Nanobody mutations against a DUF2141 domain-containing protein

The target was a DUF2141 domain-containing protein from Flavobacteriales, possibly a single domain of it. The site comprised two loop segments and a stretch near the C-terminus.

Target sequence: MLLIAPLFGSAQQTTFKLIGVQDYDGVIRVAVYSDEEGYKKEKTNMLYTFEKKELVFGFMKITLNLKPGKYAIAFLDDTNQDARMNYNLFGVPQEGYGFSRIVDYGFSKPDFKETLIEVKEGSNTFDIHFNYF

Starting nanobody: QVQLQESGGGLVQAGDSLRLSCTTSGSTSGIQDTGWFRQAPGEEREFGASINRNGSTRYADSVKGRFTISRDNAKNTVYLQMNSLKAEDTAVYYCAAYTQDRGRWFTEPIYWGQGTQVTVSS

Predicted complex (target, then binder):
């Protein structure tokens, strides 16, 4: 077991600028989807949690390491830390949420294709706008 | 609605100290962050310092080590202690509060004071 992971498709530092986070308690939960089936079923192994200590006037940065590719990414402002982003993203109006590429939110979950961002080799930075009902 | 009232600005010499105060009133329970921004002539408003509801503080690199933000919850007042002032610190200083905004009738979750002038002579 001395094989090193292949160098191709190496994870790239990917920065997300979170904008408009309104609750300073709890955590930010992040779900990364690499295909439409996972996105629709809200099933992924790429789940992350970030503390909110860096918030300044609703703004913070987070960093993930993602291999080059296209992703839909969902963010939950999990104020009570119940970890329900995968089940209740649109059914829990008191918590904030965001999706990659989405600025203007409707009442339904965005389509997978609308959210897709591409992680490339090198610098990757994306703005994430949170929405609260 | 949150109302913010600044005080403590003025004209001082380089090297002097000055303390700004910001008193908040109105619907203050939703405030998540309170802080100070500044705007020098001909420049954009820039972040200076903040203190959040949990007591954590943040500073811009340009003021770190010289400015200290603090809060007196009993007085609903946030202070900015500015030490070792430089000519480059000359600006209008604005208190700001970042609030939870659950109504669509509010356009921004940030409330601003009217500003107080700080002028530092060399």
């Amino acid at each position: 077991m001395l094989l090193i992971a292949p160098l191709f498709g190496s994870a790239q530092q990917t920065t997300f600028k979170l904008i408009g986070v309104q609750d300073y308690d709890g955590v930010i939960r992040v779900a990364v989807y690499s295909d439409e089936e996972g996105y629709k079923k809200e099933k992924t192994n790429m789940l992350y949690t970030f503390e909110k200590k860096e918030l300044v006037f609703g703004f913070m940065k987070i960093t993930l390491n993602l291999k080059p590719g296209k992703y839909a990414i969902a963010f939950l402002d999990d104020t009570n830390q119940d970890a329900r982003m995968n089940y209740n993203l649109f059914g829990v109006p008191q918590e904030g949420y965001g999706f990659s590429r989405i600025v203007d939110y409707g009442f339904s979950k965005p389509d997978f294709k609308e959210t897709l961002i591409e992680v490339k080799e090198g610098s990757n930075t994306f703005d994430i706008h949170f929405n609260y009902f | 609605q949150v109302q913010l009232q600044e005080s403590g600005g003025g004209l001082v010499q380089a090297g002097d100290s000055l303390r700004l105060s910001c008193t908040t009133s109105g619907s203050t329970s939703g405030i998540q962050d309170t802080g100070w921004f500044r705007q020098a002539p001909g420049e954009e408003r820039e972040f200076g310092a903040s203190i959040n509801r949990n007591g954590s503080t943040r500073y811009a690199d340009s003021v770190k080590g010289r400015f200290t933000i603090s809060r007196d919850n009993a007085k609903n007042t946030v202070y900015l202690q500015m030490n070792s002032l430089k000519a480059e610190d000359t600006a209008v200083y604005y208190c700001a509060a970042y609030t939870q905004d659950r109504g669509r009738w509010f356009t921004e979750p940030i409330y601003w004071g009217q500003g107080t002038q700080v002028t530092v002579s060399s």

Residues are numbered sequentially along each chain, without an antibody scheme. All structures and binding outcomes were computed, and none was measured.

In the starting model, the target's Tyr24 lay against the binder's Gln32, Asp33, Asn52, Arg53 and Tyr98. The target's Phe57 sat among the binder's Asp33, Phe37, Ser50, Ala96, Tyr98 and Ile110. Each round mutated the parent, the best design up to that point.

Round 1 made Ala97Pro + Tyr98Pro in CDR3. Ala97 grazed the target's Phe57, while Tyr98 packed on the target's Tyr24, Phe57 and Gly58 and hydrogen-bonded to its Val21 backbone. The pair was expected to weaken the complex greatly, and the parent stayed. No reliable pose emerged. Consecutive prolines probably distorted the loop, besides removing an aromatic contact.

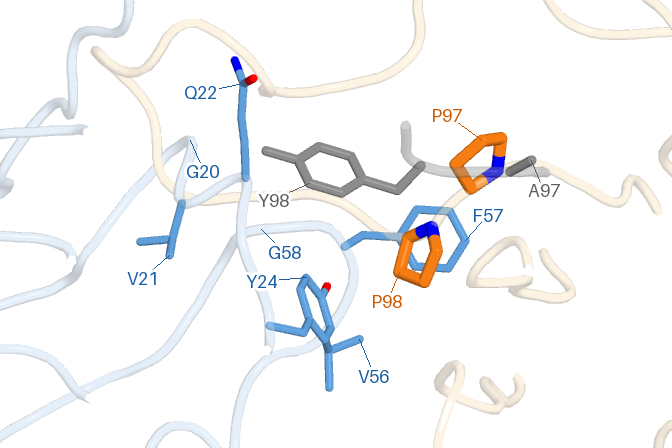
Ala97Pro + Tyr98Pro overlaid on the parent's pose near target Val21, Tyr24 and Phe57, with old side chains gray, new ones orange and target residues blue. Only one of the repeated predictions is pictured each time, with dashes for its possible hydrogen bonds; the discussion ignores those that don't recur across predictions.

Round 2 made Ser50Ala + Tyr98Trp. Ser50, in CDR2, packed on the target's Phe57, which Tyr98 also touched. The variant was predicted to bind better and became the parent. Ala50 kept its contact, and Trp98 covered the target's Gly20, Gln22, Phe57 and Gly58, giving up Tyr24 and the Val21 bond. The pose shifted: the binder's Gln32 left the target's Tyr24, its Ser56 and Arg58 moved onto that ring, and its Asn52 bonded to the target's Gln22 backbone. A broader ring and a less polar neighbor for Phe57 may both have helped.

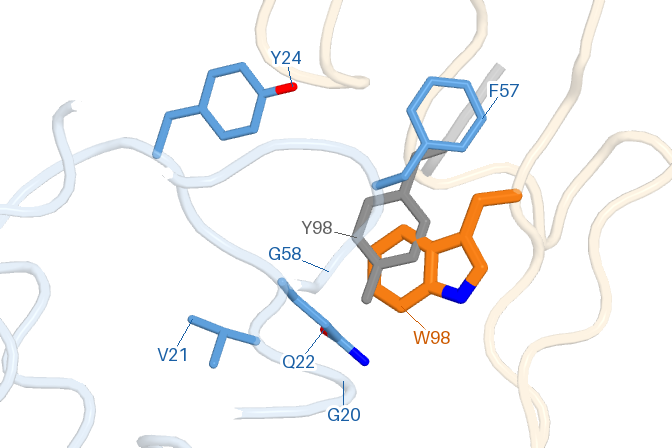
Tyr98Trp with target Gly20, Gln22, Phe57 and Gly58.

Round 3 made Asp33Val + Arg58Ile. Asp33, in CDR1, packed on the target's Tyr24 and Phe57, hydrogen-bonding to the former and to the latter's backbone. Arg58, in CDR2, packed on the target's Tyr24 and Val56 and bonded to its backbone at Lys52, Lys53 and Leu55. The binder was modelled as binding far less readily, and the pair was dropped. Its placement was uncertain, plausibly because neither new side chain can form hydrogen bonds.

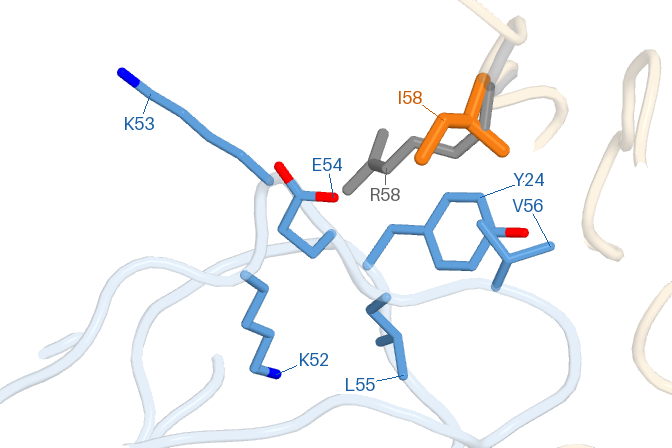
Arg58Ile overlaid on the parent's pose near target Tyr24 and Lys52 to Val56.

Round 4 made Pro109Ala, at a CDR3 position with no steady target contact. Predicted binding rose, and the mutation was carried forward. Ala109 made no lasting contact either, so contacts did not explain the gain; the loop may have settled more easily without proline.

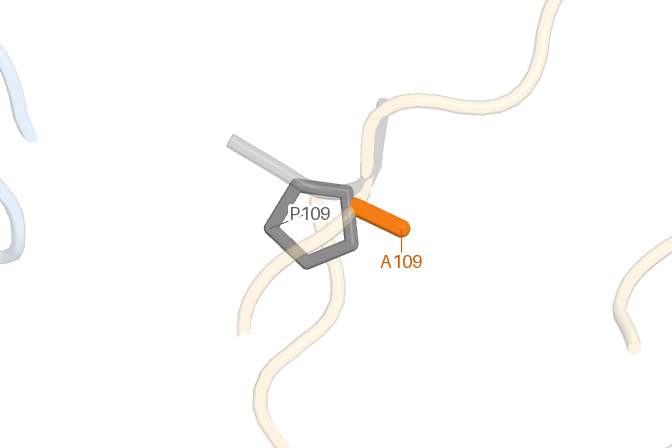
Pro109Ala, with no target residue close enough to draw.

Round 5 made Ser56Gly + Gln100Arg. Ser56, in CDR2, packed on the target's Tyr24, and Gln100, in CDR3, hydrogen-bonded to the target's Gln22. The computed interaction gained strength, making this the new parent. Arg100 packed on the target's Gly20 and Gln22 and bonded to its backbone at Gly20 and Phe130. Gly56 only brushed Tyr24, and the binder's Asn54 lost a bond to the target's Asp25. Arginine's reach to two segments of backbone was a plausible benefit, though neither mutation was tested alone.

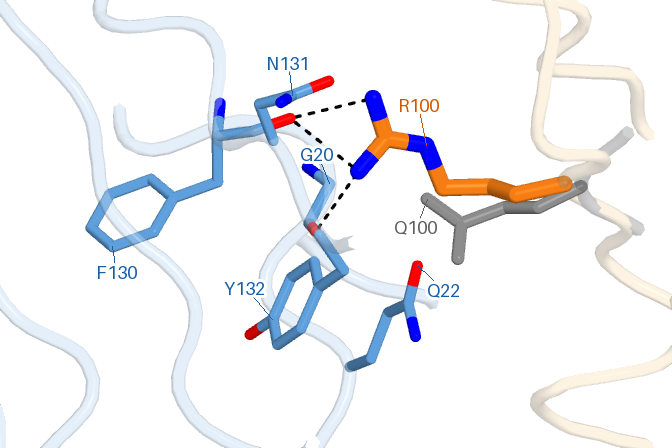
Gln100Arg with target Gly20, Gln22 and Phe130.

Round 6 made Asn54Lys + Arg100Glu. Asn54, in CDR2, was in faint contact with the target's Asp23, and Arg100 held its two backbone bonds. A weaker complex was expected, so the parent remained. Lys54 formed a salt bridge with Asp23, but Glu100 scarcely reached the target's Gln22, and the binder's Asn52 lost its bond there. Glutamate cannot donate to backbone carbonyls as arginine does, and the salt bridge apparently did not compensate.

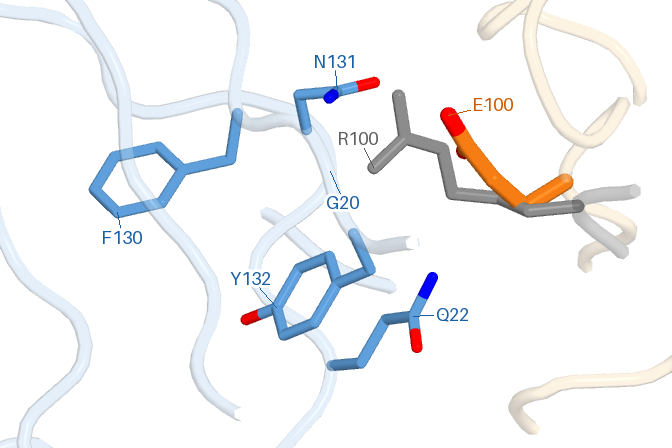
Arg100Glu with target Gly20, Gln22 and Phe130.

Round 7 made Ala96Phe at the base of CDR3, where alanine packed on the target's Phe57. The variant was a far worse predicted binder and was set aside. It had no dependable pose. The added ring probably took space that Phe57 needed.

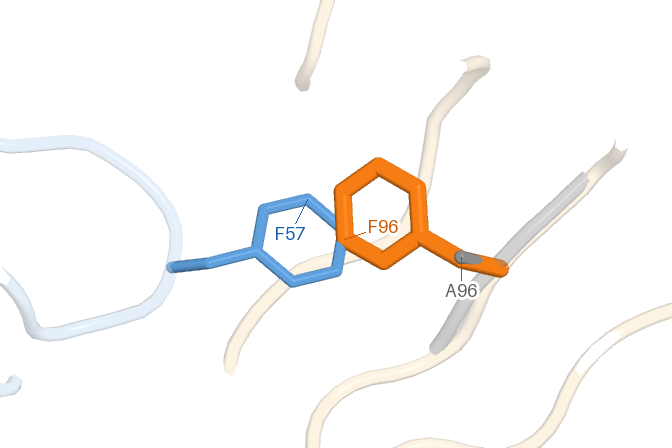
Ala96Phe overlaid on the parent's pose near target Phe57.

Round 8 made Gly35Thr + Gly56Asp. Gly35, in CDR1, lightly touched the target's Phe57, and Gly56 did the same to its Tyr24. The binder was computed to bind much less readily, and neither change was kept. Thr35 still only grazed Phe57, while Asp56 lay near the target's like-charged Asp25. The binder's Trp98 and Trp112 gained contacts with Phe57, but its Asp33 lost hold of that residue and stopped packing on Tyr24. Repulsion and the displacement of Asp33 could each have contributed.

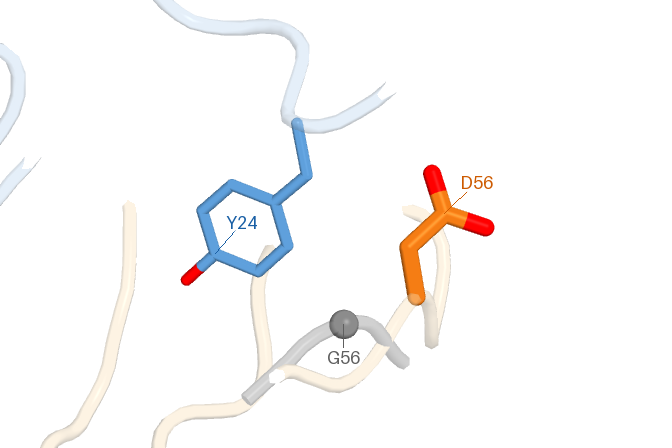
Gly56Asp with target Tyr24.

Round 9 made Gly35Val + Gly56Tyr, replacing the same glycines at the edges of the target's Phe57 and Tyr24. Predicted binding dropped sharply, and the parent stayed. The nanobody took a different pose, with Val35 on Phe57 and Tyr56 on the target's Lys53 and Glu54. The original arrangement may have lacked room for the added bulk.

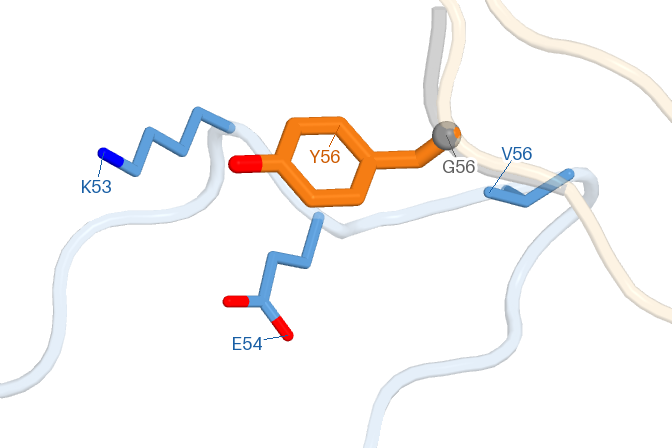
Gly56Tyr with target Lys53, Glu54 and Val56, the old binder laid onto the new pose.

Round 10 made Thr34Leu + Arg58Phe. Thr34, in CDR1, was marginally in contact with the target's Phe57, and Arg58 held three target backbone positions. The modelled interaction lost much of its strength, and the pair was discarded. No convincing pose was found. Phenylalanine can pack but cannot replace arginine's hydrogen bonds, a likely cost, although Leu34 may also have mattered.

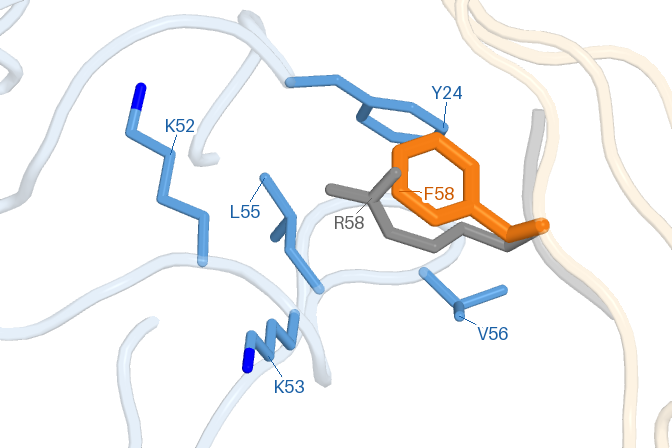
Arg58Phe overlaid on the parent's pose near target Tyr24, Lys52, Lys53, Leu55 and Val56.

Round 11 made Trp98Tyr + Arg100Gln, restoring two starting residues. Both parent side chains packed on the target's Gly20 and Gln22, with Trp98 extending to Phe57 and Gly58 and Arg100 to Phe130. The reversal was expected to weaken the complex and was not adopted. Tyr98 retained only Phe57 and Gly58. Gln100 bonded to Gln22 and the Gly20 backbone but missed Phe130. The smaller pair seemed to span less of the site.

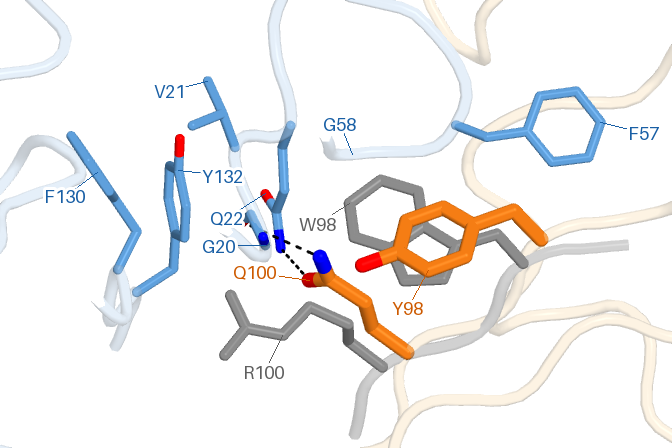
Trp98Tyr + Arg100Gln with target Gly20, Gln22, Phe57, Gly58 and Phe130.

Round 12 made Arg58Ile + Ile110Thr. Arg58 bonded to the target's backbone at Lys52, Lys53 and Leu55, whereas Ile110, in CDR3, by now only skimmed its Phe57. The variant was predicted to be a much poorer binder, leaving the parent in place. Its pose was unresolved. Every replacement of Arg58 had ended this way, which implicated its hydrogen bonds, though each came with a second mutation.

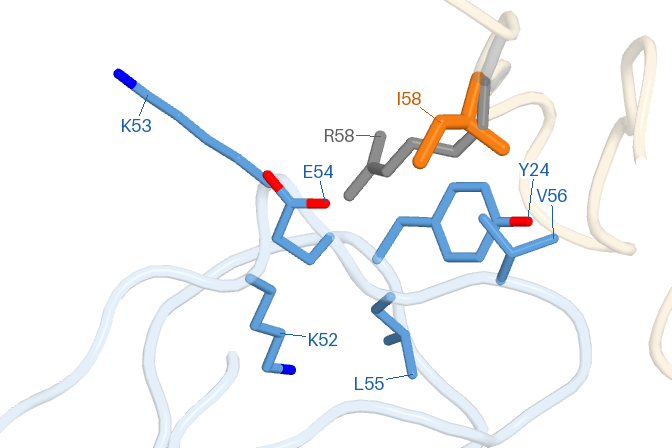
Arg58Ile overlaid on the parent's pose beside target Tyr24 and Lys52 to Val56.

Round 13 made Gly35Trp alone, where glycine just reached the target's Phe57. The binder was modelled as binding far less readily, and glycine was retained. Trp35 packed on the target's Val56 and Phe57, but the pose shifted, pulling the binder's Asp33 off Phe57 and its Phe47 off Val56. Together with the threonine and valine variants, this suggested that glycine left necessary space.

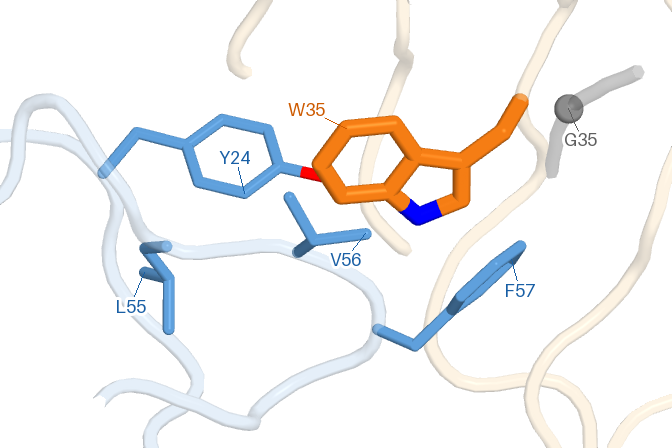
Gly35Trp with target Tyr24, Leu55, Val56 and Phe57.

Round 14 made Gly56Lys + Phe106Trp. Gly56 grazed the target's Tyr24, and Phe106, in CDR3, had no stable target contact. Computed binding fell, and the parent stayed. Lys56 packed on Tyr24 and formed a salt bridge with the target's Asp25, while Trp106 bonded to its Asn131 and packed on its Tyr132. However, the binder's Asn52 and Trp98 lost the target's Gln22, and its Arg58 stopped packing on the target's Val56. Gains at the rim apparently cost more central contacts.

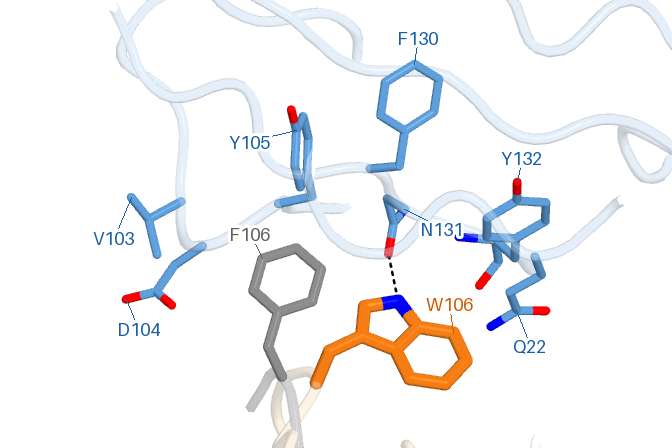
Phe106Trp with target Phe130, Asn131 and Tyr132.

Round 15 made Asp33Tyr + Ala50Gly. Asp33 bridged the target's Tyr24 and Phe57, and Ala50 packed on Phe57. The predicted interaction was far weaker than the parent's, and the pair was dropped. No trustworthy pose emerged. Like valine earlier, tyrosine probably could not reproduce aspartate's compact hydrogen bonding, and glycine also removed a packing methyl group.

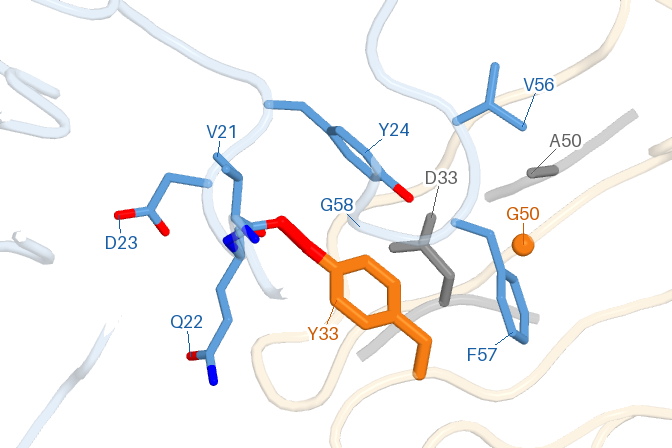
Asp33Tyr + Ala50Gly overlaid on the parent's pose near target Tyr24, Val56 and Phe57.

The best design came from round 5 and carried Ser50Ala + Ser56Gly + Tyr98Trp + Gln100Arg + Pro109Ala. It was predicted to bind far better than the start, with a confidently modelled interface.

Final nanobody: QVQLQESGGGLVQAGDSLRLSCTTSGSTSGIQDTGWFRQAPGEEREFGAAINRNGGTRYADSVKGRFTISRDNAKNTVYLQMNSLKAEDTAVYYCAAWTRDRGRWFTEAIYWGQGTQVTVSS

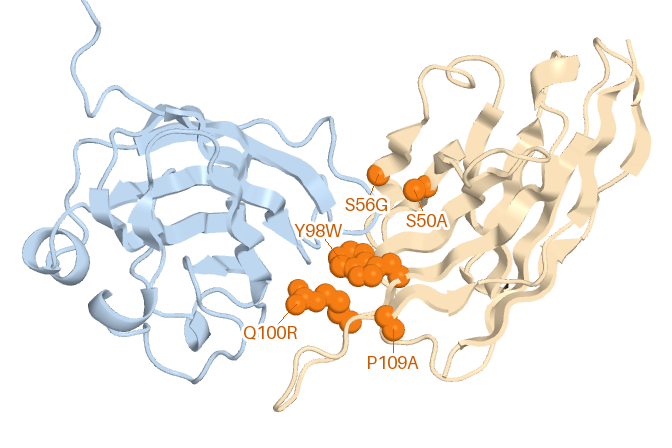
The final complex, with the target pale blue, the binder pale orange and side chains differing from the start as orange spheres.

The predictions favored a binder that enclosed the target's Phe57 with aromatic Phe37 and Trp98 while keeping Gly35, Ala50 and Ala96 small, with Phe47 covering the target's Val56. They favored polar side chains able to reach exposed target backbone: Asp33 to Phe57, Asn52 to Gln22, Arg58 to Lys52, Lys53 and Leu55, and Arg100 to Gly20 and Phe130. The first three also packed on the target's Tyr24. Glycine at binder position 56 and alanine at 109 belonged to the preferred combination. The predictions disfavored bulk at binder positions 35 and 96 and, on evidence from paired mutations, prolines at 97 and 98, acids at 56 or 100, and hydrophobic replacements for Asp33 or Arg58. Neither new salt bridge at the rim improved predicted binding when central contacts were lost with it.